The target is an EscE/YscE/SsaE family type III secretion system needle protein co-chaperone from Pseudomonas; the sequence shown may be only one domain of it.

Target: MTRITHLEDILHADMQGVMRDQLLGQLTHTQQRLSEQLRLPQSPESFRALGQCLEACISAKGTIGVLWQRYHFSAAAEVRFQRGL

Starting antibody Fv, heavy-chain and light-chain variable domains: VH: EVKLVESGGGLVKPGGSLKLSCAASGFTFSDHQMSWVRQSPEKRLEWVAEVSLDGSRTYYPDTVTGRFTISRDNAKNILYLEMSSLRSEDTAMYYCTRVGVGRGSVGSLDYWGQGTLVTVSA VL: DILLTQSPASLSASVGETVTITCRASENIGDILAWYQQKQGKSPQLLVYNADTLEEGVPSRFSGSGSDTQFSLKINTLQPEDFGTYYCQHASSDTITFGGGTKLEIK

Modelled complex:
């Protein structure tokens, strides 16, 4: 199977959640910036593009949280991952 | 379902202080800027504070700057408003409000709590 | 500071009528304008954002229009539940401003 991203490898190795928190922090700052830009007048095309970026940012934060929890919260999930299940 | 529940309102004398709380549930609290809006007895709405996602930036109108402090605790999902040097014109219903995210709702207040009443009188 | 001026301040209408409420901004605010409905004894609720986009669950008899400095909220075929007070609102990156409100009463 093709590996989806280096992100999965980073999160799997991240036992203490340090990389998770750094990534979430970066996305939160980006989300804040995008929200501020969307309050300024925009062309219809720019407004749509910025809004799509904002929604992608929020979704990425959710995905990082889910992947980290999947890799580290369950002994059964951890055993399955180590065995390639 | 999104819920915002304010508390901490009451009767206070001019010059006094109060701290309002807003318990948030049903959404990812740290994904939203949060605001406080008050409604006077004359039914005028006035925004009084906003706080960024991580709490690092706060914004106030001139009417309350230096007297009010907004803060948030993202671990507990609680928004706060500390009010000091209260005046009779601060008498109002105080609403906890959620700032919309995503396309199209940014800058709007998409959920409001039931409000908590603050009365400032001698 | 941006000022939002709503008109009329109050309006009487019958069920089934169509009404229009206006909001004028003191400077160009593009499309960053929202409308709220407050029913007696309740908190305000978002109706329209970005000048013309209905919030989820809002009936299609409501419509927003306008840009720059002139905005309108139109309510077609008034229903008994539509009576209350309507507010317009603008947000900049660091400031939120409300209009003075328009009270819609049953005739």
């Amino acid at each position: 199977m093709t590996r989806i991203t280096h992100l999965e490898d980073i999160l799997h190795a991240d036992m203490q959640g340090v990389m998770r928190d750094q990534l979430l922090g970066q996305l939160t700052h980006t989300q804040q910036r995008l929200s501020e830009q969307l309050r300024l007048p925009q062309s219809p095309e720019s407004f749509r593009a910025l809004g799509q970026c904002l929604e992608a940012c929020i979704s990425a934060k959710g995905t990082i949280g889910v992947l980290w929890q999947r890799y580290h919260f369950s002994a059964a999930a951890e055993v399955r991952f180590q065995r390639g299940l | 379902e999104v819920k915002l529940v304010e508390s901490g309102g009451g009767l206070v004398k001019p010059g006094g202080s109060l701290k309002l709380s807003c318990a948030a549930s049903g959404f990812t609290f740290s994904d939203h800027q949060m605001s406080w809006v008050r409604q006077s007895p004359e039914k005028r709405l006035e925004w009084v504070a906003e706080v960024s996602l991580d709490g690092s930036r706060t914004y106030y109108p001139d009417t309350v700057t230096g007297r009010f402090t907004i803060s948030r605790d993202n671990a507990k999902n609680i928004l706060y408003l500390e009010m000091s040097s209260l005046r009779s014109e601060d008498t109002a219903m105080y609403y906890c409000t959620r700032v919309g995210v995503g396309r199209g709702s940014v800058g709007s207040l998409d959920y409001w709590g039931q409000g908590t009443l603050v009365t400032v009188s001698a | 500071d941006i000022l939002l001026t709503q008109s009329p301040a109050s309006l009487s209408a019958s069920v089934g009528e169509t009404v229009t409420i206006t909001c004028r901004a003191s400077e160009n605010i593009g499309d960053i304008l929202a409308w709220y409905q407050q029913k007696q004894g309740k908190s305000p609720q978002l109706l329209v954002y970005n000048a013309d986009t209905l919030e989820e669950g809002v009936p299609s008899r409501f419509s927003g229009s306008g840009s720059d400095t002139q905005f309108s909220l139109k309510i077609n075929t008034l229903q008994p539940e539509d009576f209350g007070t309507y507010y317009c609102q603008h947000a900049s990156s660091d400031t939120i401003t409300f209009g003075g409100g328009t009270k819609l009463e049953i005739k």

Everything said here about binding, structures and outcomes alike, was computed by structure prediction and not measured.

### Mutant 1: heavy-chain Gly104Tyr, light-chain Ala91Glu

Residues are numbered sequentially along each chain. The first mutant combined heavy-chain Gly104Tyr, in CDR-H3, with light-chain Ala91Glu, in CDR-L3. In the reference, which was then the starting Fv, Gly104 only grazed the target's Phe47, while Ala91 lay against the target's Arg39.

The mutant came out behind in the prediction, so the reference stayed as it was. Neither new side chain was placed reliably enough to read its contacts. A glutamate near Arg39 should be attractive by charge, so charge does not explain the drop. The added bulk of both side chains may have been harder to fit.

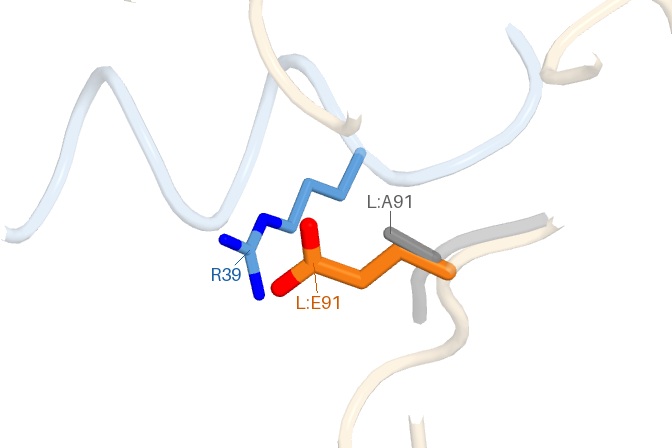
Light-chain Ala91Glu near the target's Arg39, with the old side chain in gray, the new one in orange and the target residue in blue. Here and below, any dashes link polar atoms that lie close in one sampled model; the discussion ignores those that don't recur across predictions.

### Mutant 2: heavy-chain Asp31Ile, light-chain Ile32Leu

Heavy-chain Asp31, in CDR-H1, made a backbone hydrogen bond to the target's Gln31 and a salt bridge with its Lys61. Light-chain Ile32, in CDR-L1, rested against the target's Arg39. The substitutions were Asp31Ile and Ile32Leu.

Predicted affinity decreased, and the reference was kept. The model gave no dependable position for either new residue. Isoleucine has no charge to offer Lys61, which may account for part of the loss. Ile32Leu was the milder change, but the pair was not separated.

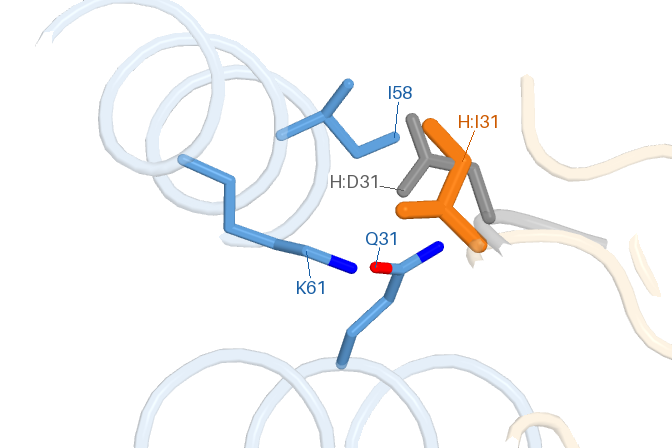
Heavy-chain Asp31Ile near the target's Gln31, Ile58 and Lys61.

### Mutant 3: heavy-chain Arg57His, heavy-chain Arg103Pro

Both substitutions replaced an arginine that paired with an acid on the target. Arg57, in CDR-H2, formed a salt bridge with Glu36. Arg103, in CDR-H3, lay against Glu55, with a salt bridge and a backbone hydrogen bond to it.

The predicted effect was negative, and neither substitution was carried forward. The new contacts could not be read with confidence. Histidine is usually a weaker partner for an acid than arginine, so a poorer pairing with Glu36 is one plausible cause. How much Arg103Pro contributed cannot be told from this pair.

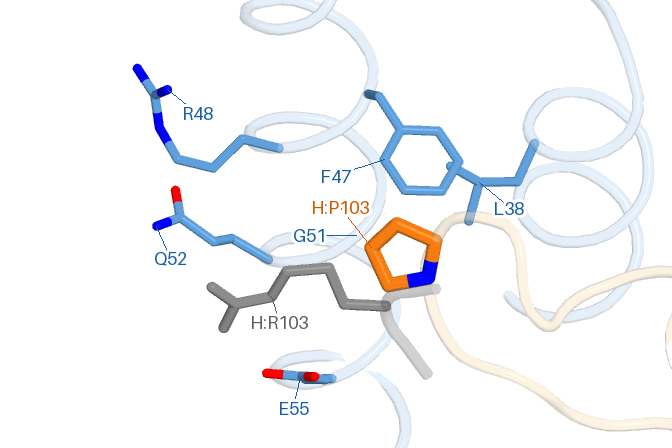
Heavy-chain Arg103Pro near the target's Leu38, Phe47, Gly51 and Glu55.

### Mutant 4: heavy-chain Gly104Arg, light-chain Ser92Arg

Position 104 of the heavy chain was tried again, this time as arginine, alongside Ser92Arg in CDR-L3. Gly104 still only grazed the target's Phe47. Light-chain Ser92 made a backbone hydrogen bond to the target's Arg39.

This mutant came out ahead in the prediction and became the new reference, carrying both arginines. The visible contacts do not explain why. Heavy-chain Arg104 held no steady contact with the target, and light-chain Arg92 only skimmed Arg39 and Pro41. The gain belongs to the pair.

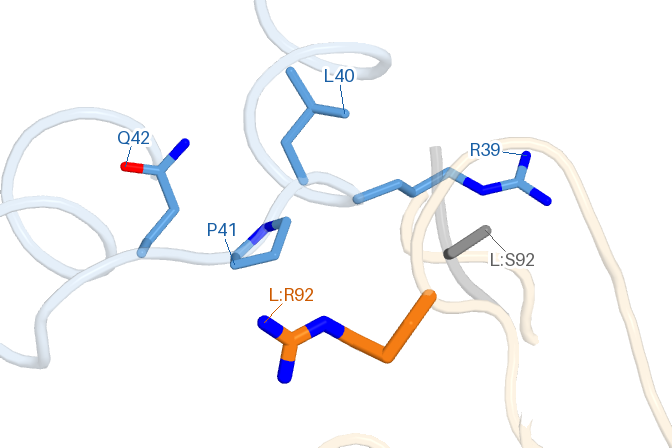
Light-chain Ser92Arg near the target's Arg39, Leu40 and Pro41.

### Mutant 5: heavy-chain Arg57Tyr, light-chain Thr95Glu

Heavy-chain Arg57 still held its salt bridge with the target's Glu36. Light-chain Thr95, in CDR-L3, made only slight contact with the target's Arg39. The substitutions were Arg57Tyr and Thr95Glu.

Predicted affinity was much lower, and the reference did not change. Neither new side chain had a trustworthy position. Tyrosine carries no positive charge for Glu36, a likely part of the problem. Glutamate at 95 should have suited Arg39 by charge, so its share is unclear.

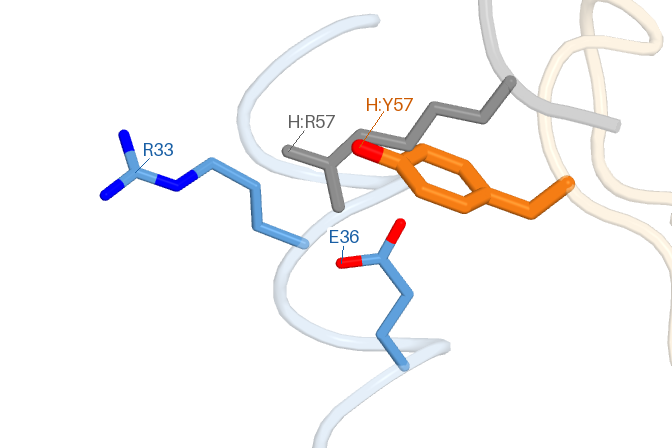
Heavy-chain Arg57Tyr near the target's Arg33 and Glu36.

### Mutant 6: heavy-chain Leu53Pro, light-chain Ser93Arg

Heavy-chain Leu53, in CDR-H2, lay across the target's Thr28, Gln31 and Gln32, and its backbone hydrogen-bonded to Gln32. Light-chain Ser93, in CDR-L3, used its backbone to hydrogen-bond to the target's Arg39. Leu53Pro and Ser93Arg were introduced together.

The mutant fell far behind in the prediction and was dropped. No new contact could be assigned reliably. Proline is smaller and more rigid than leucine, so it may not have covered the same patch of the target.

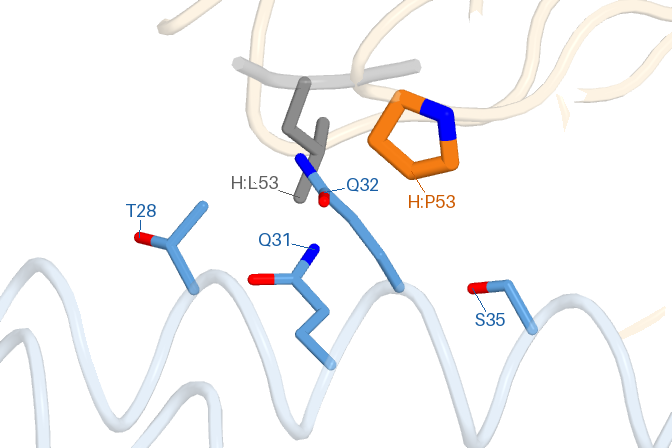
Heavy-chain Leu53Pro near the target's Thr28, Gln31 and Gln32.

### Mutant 7: light-chain Ile32Gln, light-chain Thr95Arg

Both substitutions were in the light chain. In the reference, Ile32 now rested against the target's Phe47, and Thr95 grazed its Arg39.

Predicted affinity increased by a large margin, and the mutant became the reference with Gln32 and Arg95 in place. The Gln32 side chain hydrogen-bonded to the backbone of the target's Leu38, while Arg95 still only grazed Arg39. Elsewhere, heavy-chain Arg103 and Arg104 now lay against Phe47, and light-chain Arg92 against Pro41. A polar side chain able to engage exposed backbone is a reasonable explanation for part of the gain, though the two substitutions were not tested apart.

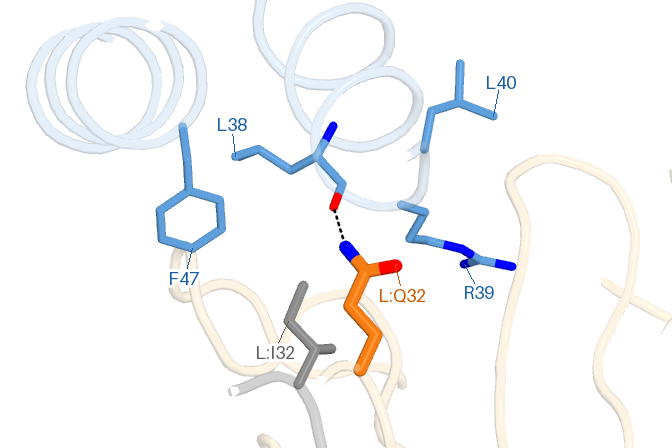
Light-chain Ile32Gln near the target's Leu38, Arg39 and Phe47.

### Mutant 8: heavy-chain Glu50Trp, light-chain Gln32Phe

Heavy-chain Glu50, in CDR-H2, formed a salt bridge with the target's Arg39. Light-chain Gln32 held the hydrogen bond to the backbone of Leu38. Here they became tryptophan and phenylalanine.

This one was expected to reduce affinity, and the reference stood. Trp50 lay against Arg39 and Phe32 against Phe47, so both aromatics did find partners. Heavy-chain Gln33 also gained a hydrogen bond to Arg39, but heavy-chain Val106 lost its contact with Leu38, and light-chain Arg92 its contact with Pro41. Aromatic contact probably did not make up for the lost salt bridge and hydrogen bond.

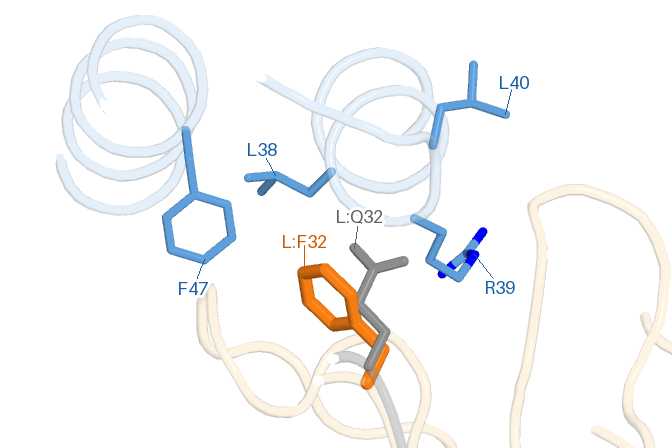
Light-chain Gln32Phe near the target's Leu38, Arg39 and Phe47.

### Mutant 9: heavy-chain Arg57Leu, light-chain Gln32Leu

Two polar residues were swapped for leucine: heavy-chain Arg57, paired with the target's Glu36, and light-chain Gln32, bonded to the backbone of Leu38.

The mutant came out behind in the prediction and was set aside. Leu57 only brushed Glu36, and Leu32 did little more with Leu38 and Arg39. Light-chain Ser93 gained a backbone-to-backbone hydrogen bond with Arg39 but moved off Glu36. Heavy-chain Arg104 lost Phe47, and light-chain Arg92 lost its backbone hydrogen bond to Arg39. Leucine's side chain can neither pair with an acid nor hydrogen-bond, which fits the result.

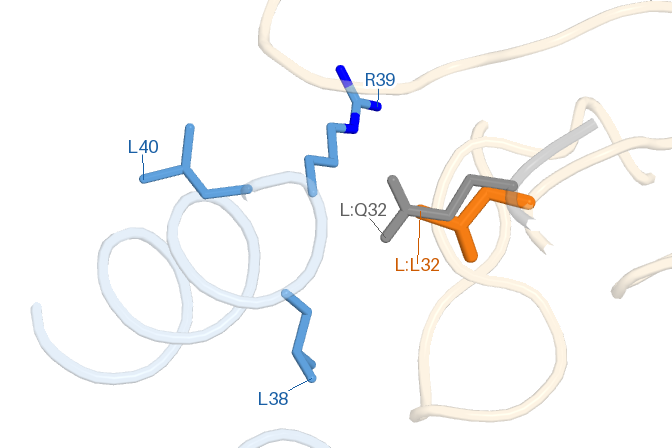
Light-chain Gln32Leu near the target's Leu38, Arg39 and Leu40.

### Mutant 10: heavy-chain Tyr59Lys, light-chain Ile96Asp

Heavy-chain Tyr59, in CDR-H2, hydrogen-bonded to the target's Glu36. Light-chain Ile96, in CDR-L3, made marginal contact with the target's Arg39. The substitutions were Tyr59Lys and Ile96Asp.

Predicted affinity was far lower, and the reference remained. The new residues could not be placed with confidence. Each new charge was opposite to that of its nearest target partner, so simple electrostatics does not explain the fall, and the contacts offer no clear answer.

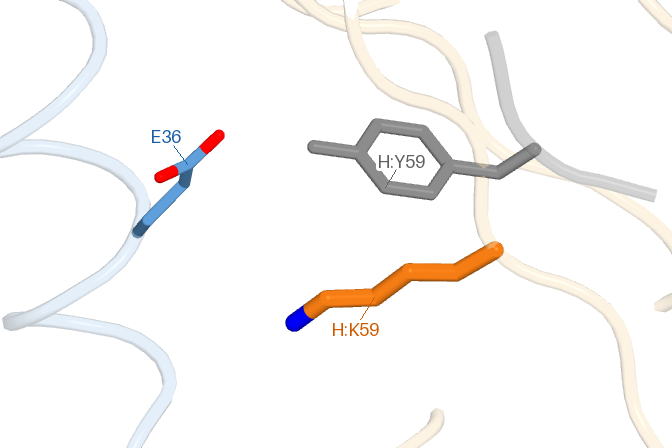
Heavy-chain Tyr59Lys near the target's Glu36.

### Mutant 11: heavy-chain Val106Thr, light-chain Ile96Ser

Heavy-chain Val106, in CDR-H3, rested against the target's Ser35, Leu38 and Arg39, while light-chain Ile96 grazed Arg39. Val106Thr and Ile96Ser made both positions more polar.

The predicted effect was strongly negative, and neither substitution was kept. Their contacts were too uncertain to describe. Threonine is close to valine in size but more polar, so it may have suited Leu38 less well. Ile96Ser could also have contributed.

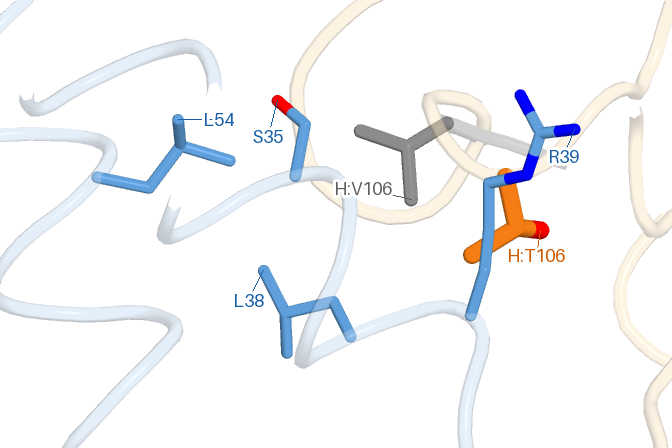
Heavy-chain Val106Thr near the target's Ser35, Leu38, Arg39 and Leu54.

### Mutant 12: heavy-chain Glu50Trp, heavy-chain Gly102Asn

Glu50Trp returned, now with Gly102Asn in CDR-H3. Glu50 held its salt bridge with the target's Arg39, and Gly102 just touched Leu54.

The mutant came out far behind in the prediction, leaving the reference unchanged. Neither new side chain settled into a reliable position. Losing the negative charge opposite Arg39 is again a plausible contributor, although Gly102Asn was never tested alone.

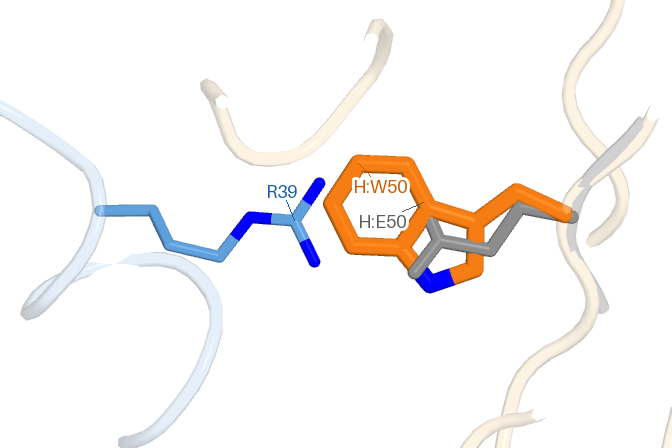
Heavy-chain Glu50Trp near the target's Arg39.

### Mutant 13: heavy-chain Ser52Gly, light-chain Arg95Ile

Heavy-chain Ser52, in CDR-H2, lay against the target's Gln32. Light-chain Arg95 grazed Arg39. They were changed to glycine and isoleucine.

Predicted affinity was lower, and the reference was retained. Gly52 now only skimmed Gln32, and Ile95 grazed Arg39 much as arginine had. Heavy-chain Arg57 gained contact with Gln32, and light-chain Ser93 a backbone-to-backbone hydrogen bond with Arg39. Against that, heavy-chain Arg103 left Phe47, heavy-chain Val106 left Leu38 and light-chain Ser93 left Glu36. Glycine has no side chain to cover Gln32, which may explain some of the loss.

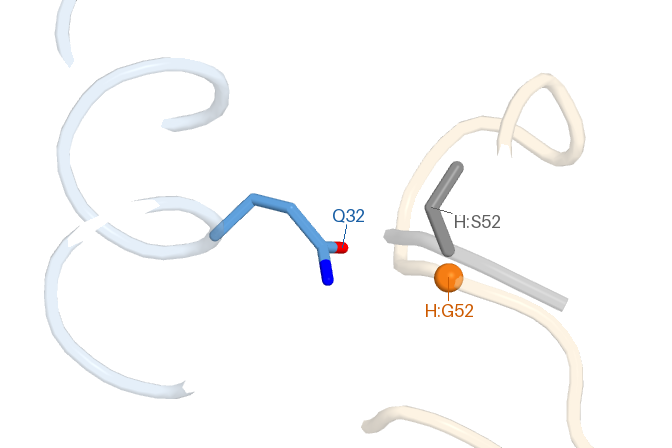
Heavy-chain Ser52Gly near the target's Gln32.

### Mutant 14: heavy-chain Leu53Met, heavy-chain Arg57Lys

These were two conservative substitutions in CDR-H2. Leu53 covered the target's Thr28, Gln31 and Gln32 and made a backbone hydrogen bond to Gln32; Arg57 held the salt bridge with Glu36.

Even so, the mutant was expected to reduce affinity greatly, and it was not adopted. Met53 and Lys57 reproduced all of those contacts. The differences lay in CDR-H3, where Arg103 exchanged its salt bridge with Glu55 for a backbone hydrogen bond and Arg104 lost Phe47. Light-chain Ser93 gained a backbone-to-backbone hydrogen bond with Arg39. The contacts at the edited positions do not explain so large a drop.

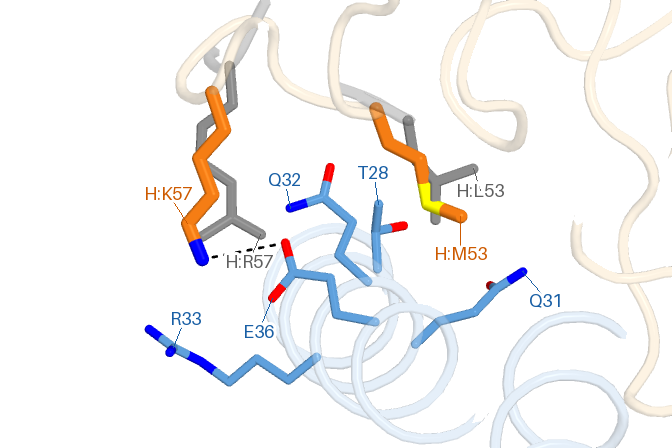
Heavy-chain Leu53Met and Arg57Lys near the target's Thr28, Gln31, Gln32, Arg33 and Glu36.

### Mutant 15: heavy-chain Asp31Gln, heavy-chain Gly102Arg

Asp31 bridged to the target's Lys61 and made a backbone hydrogen bond to Gln31. Gly102 grazed Leu54. The substitutions were Asp31Gln and Gly102Arg.

Predicted affinity decreased sharply, so the reference carried on unchanged. Gln31 of the heavy chain kept the backbone hydrogen bond but not the salt bridge, and Arg102 still only grazed Leu54. Heavy-chain Arg103 also lost its contact with Phe47. Glutamine is neutral and cannot replace aspartate's charge opposite Lys61, a likely part of the cause.

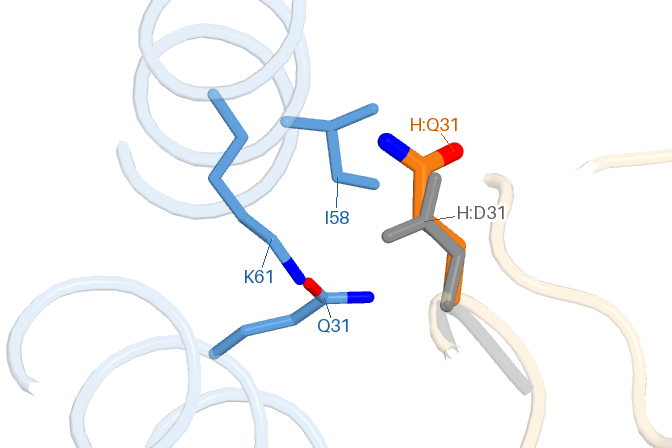
Heavy-chain Asp31Gln near the target's Gln31, Ile58 and Lys61.

### Mutant 16: heavy-chain Arg57Lys, heavy-chain Tyr59Leu

Arg57 and Tyr59 both engaged the target's Glu36, the first through a salt bridge and the second through a hydrogen bond. Arg57Lys was retried, now beside Tyr59Leu.

The result was again far behind in the prediction, and the reference held. Lys57 preserved the salt bridge, but Leu59 had no steady contact with the target, and heavy-chain Arg104 lost Phe47. Leucine's side chain cannot hydrogen-bond to Glu36 as tyrosine did, which probably mattered.

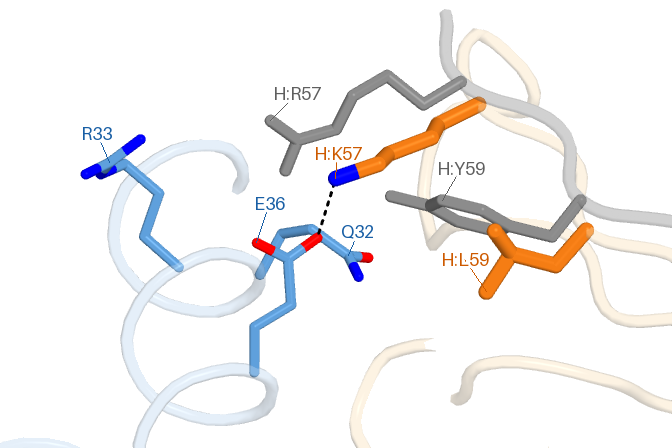
Heavy-chain Arg57Lys and Tyr59Leu near the target's Gln32, Arg33 and Glu36.

### Mutant 17: heavy-chain Arg103Pro, light-chain Asn50Tyr

Arg103Pro was also retried, this time with Asn50Tyr in CDR-L2. Heavy-chain Arg103 lay against the target's Phe47 and Gly51 and bridged to Glu55. Light-chain Asn50 had no steady contact in the reference.

Predicted affinity was higher, and both substitutions entered the new reference. Pro103 rested against Phe47, Gly51, Leu54 and Glu55, and Tyr50 against Phe47. Light-chain Gln32 gained contact with Arg39, while light-chain Arg92 lost Pro41. More nonpolar and aromatic surface around Phe47 may have outweighed the lost salt bridge. Arg103Pro had been in a losing pair before, so its effect may depend on its companions.

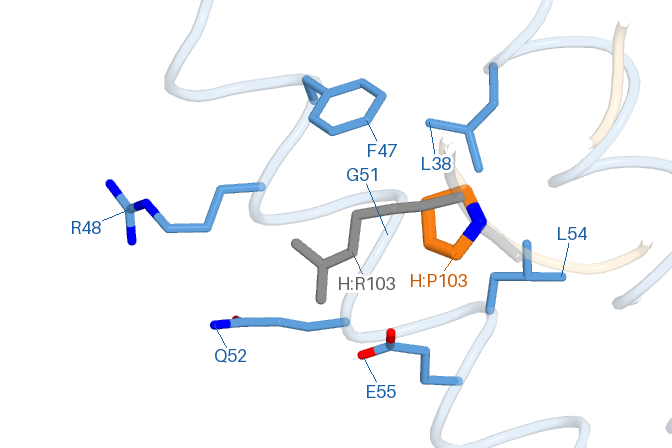
Heavy-chain Arg103Pro near the target's Phe47, Gly51, Leu54 and Glu55.

### Mutant 18: heavy-chain Ser30Asp, heavy-chain Val106Asp

Heavy-chain Ser30, in CDR-H1, grazed the target's Lys61. Val106 lay against Ser35 and Leu38 and made a backbone hydrogen bond to Arg39. Both were changed to aspartate.

The mutant came out far behind in the prediction, and the reference was not replaced. Neither aspartate had a dependable position. A charged side chain is a poor match for Leu38, which may explain much of the drop; Asp30 should at least have suited Lys61 by charge.

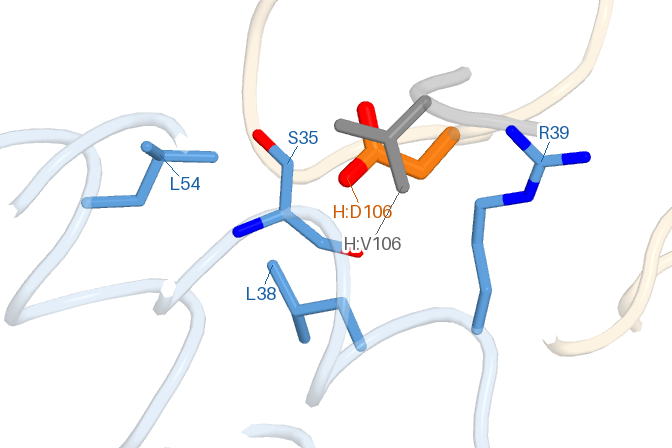
Heavy-chain Val106Asp near the target's Ser35, Leu38, Arg39 and Leu54.

### The final design

The best design overall was mutant 17, with predicted affinity far higher than that of the starting Fv. It carried heavy-chain Arg103Pro and Gly104Arg, and light-chain Ile32Gln, Asn50Tyr, Ser92Arg and Thr95Arg.

Final design: VH: EVKLVESGGGLVKPGGSLKLSCAASGFTFSDHQMSWVRQSPEKRLEWVAEVSLDGSRTYYPDTVTGRFTISRDNAKNILYLEMSSLRSEDTAMYYCTRVGVGPRSVGSLDYWGQGTLVTVSA VL: DILLTQSPASLSASVGETVTITCRASENIGDQLAWYQQKQGKSPQLLVYYADTLEEGVPSRFSGSGSDTQFSLKINTLQPEDFGTYYCQHARSDRITFGGGTKLEIK

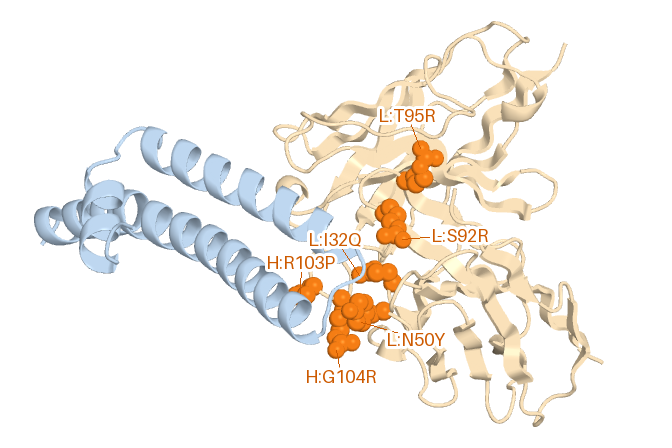
The whole final complex, with the target in pale blue, the binder in pale orange and the side chains that differ from the start as orange spheres.

### What this target wants from a binder

The predictions favored a heavy chain that answered the target's charges. Acids suited two positions: Asp31 opposite Lys61, and Glu50 opposite Arg39. Every mutant that neutralized either one fell behind. Glu36 favored Arg57 and Tyr59 together. Lysine at 57 kept the salt bridge, yet both mutants containing it fell far behind, so a matching charge was not enough to predict success.

Between these charges, the predictions favored Leu53 over Thr28, Gln31 and Gln32, and a small nonpolar residue, Val106, beside Leu38. Threonine or aspartate at 106 appeared only in losing mutants.

Around Phe47, the favored combination was heavy-chain Pro103 with light-chain Tyr50. At light-chain position 32, glutamine, which reached the backbone of Leu38, was favored over isoleucine, leucine and phenylalanine. Arginines at heavy-chain 104 and light-chain 92 and 95 accompanied gains, but their contacts were too slight or changeable to show why.

The things to avoid were removing the acids at heavy-chain 31 and 50, putting polar or charged groups at heavy-chain 106, and trading light-chain Gln32 for a greasy side chain. Acids at light-chain 91, 95 and 96 also fell behind despite the nearby Arg39. Since every mutant changed two residues at once, these are leanings of the predictions, not proven effects of single substitutions.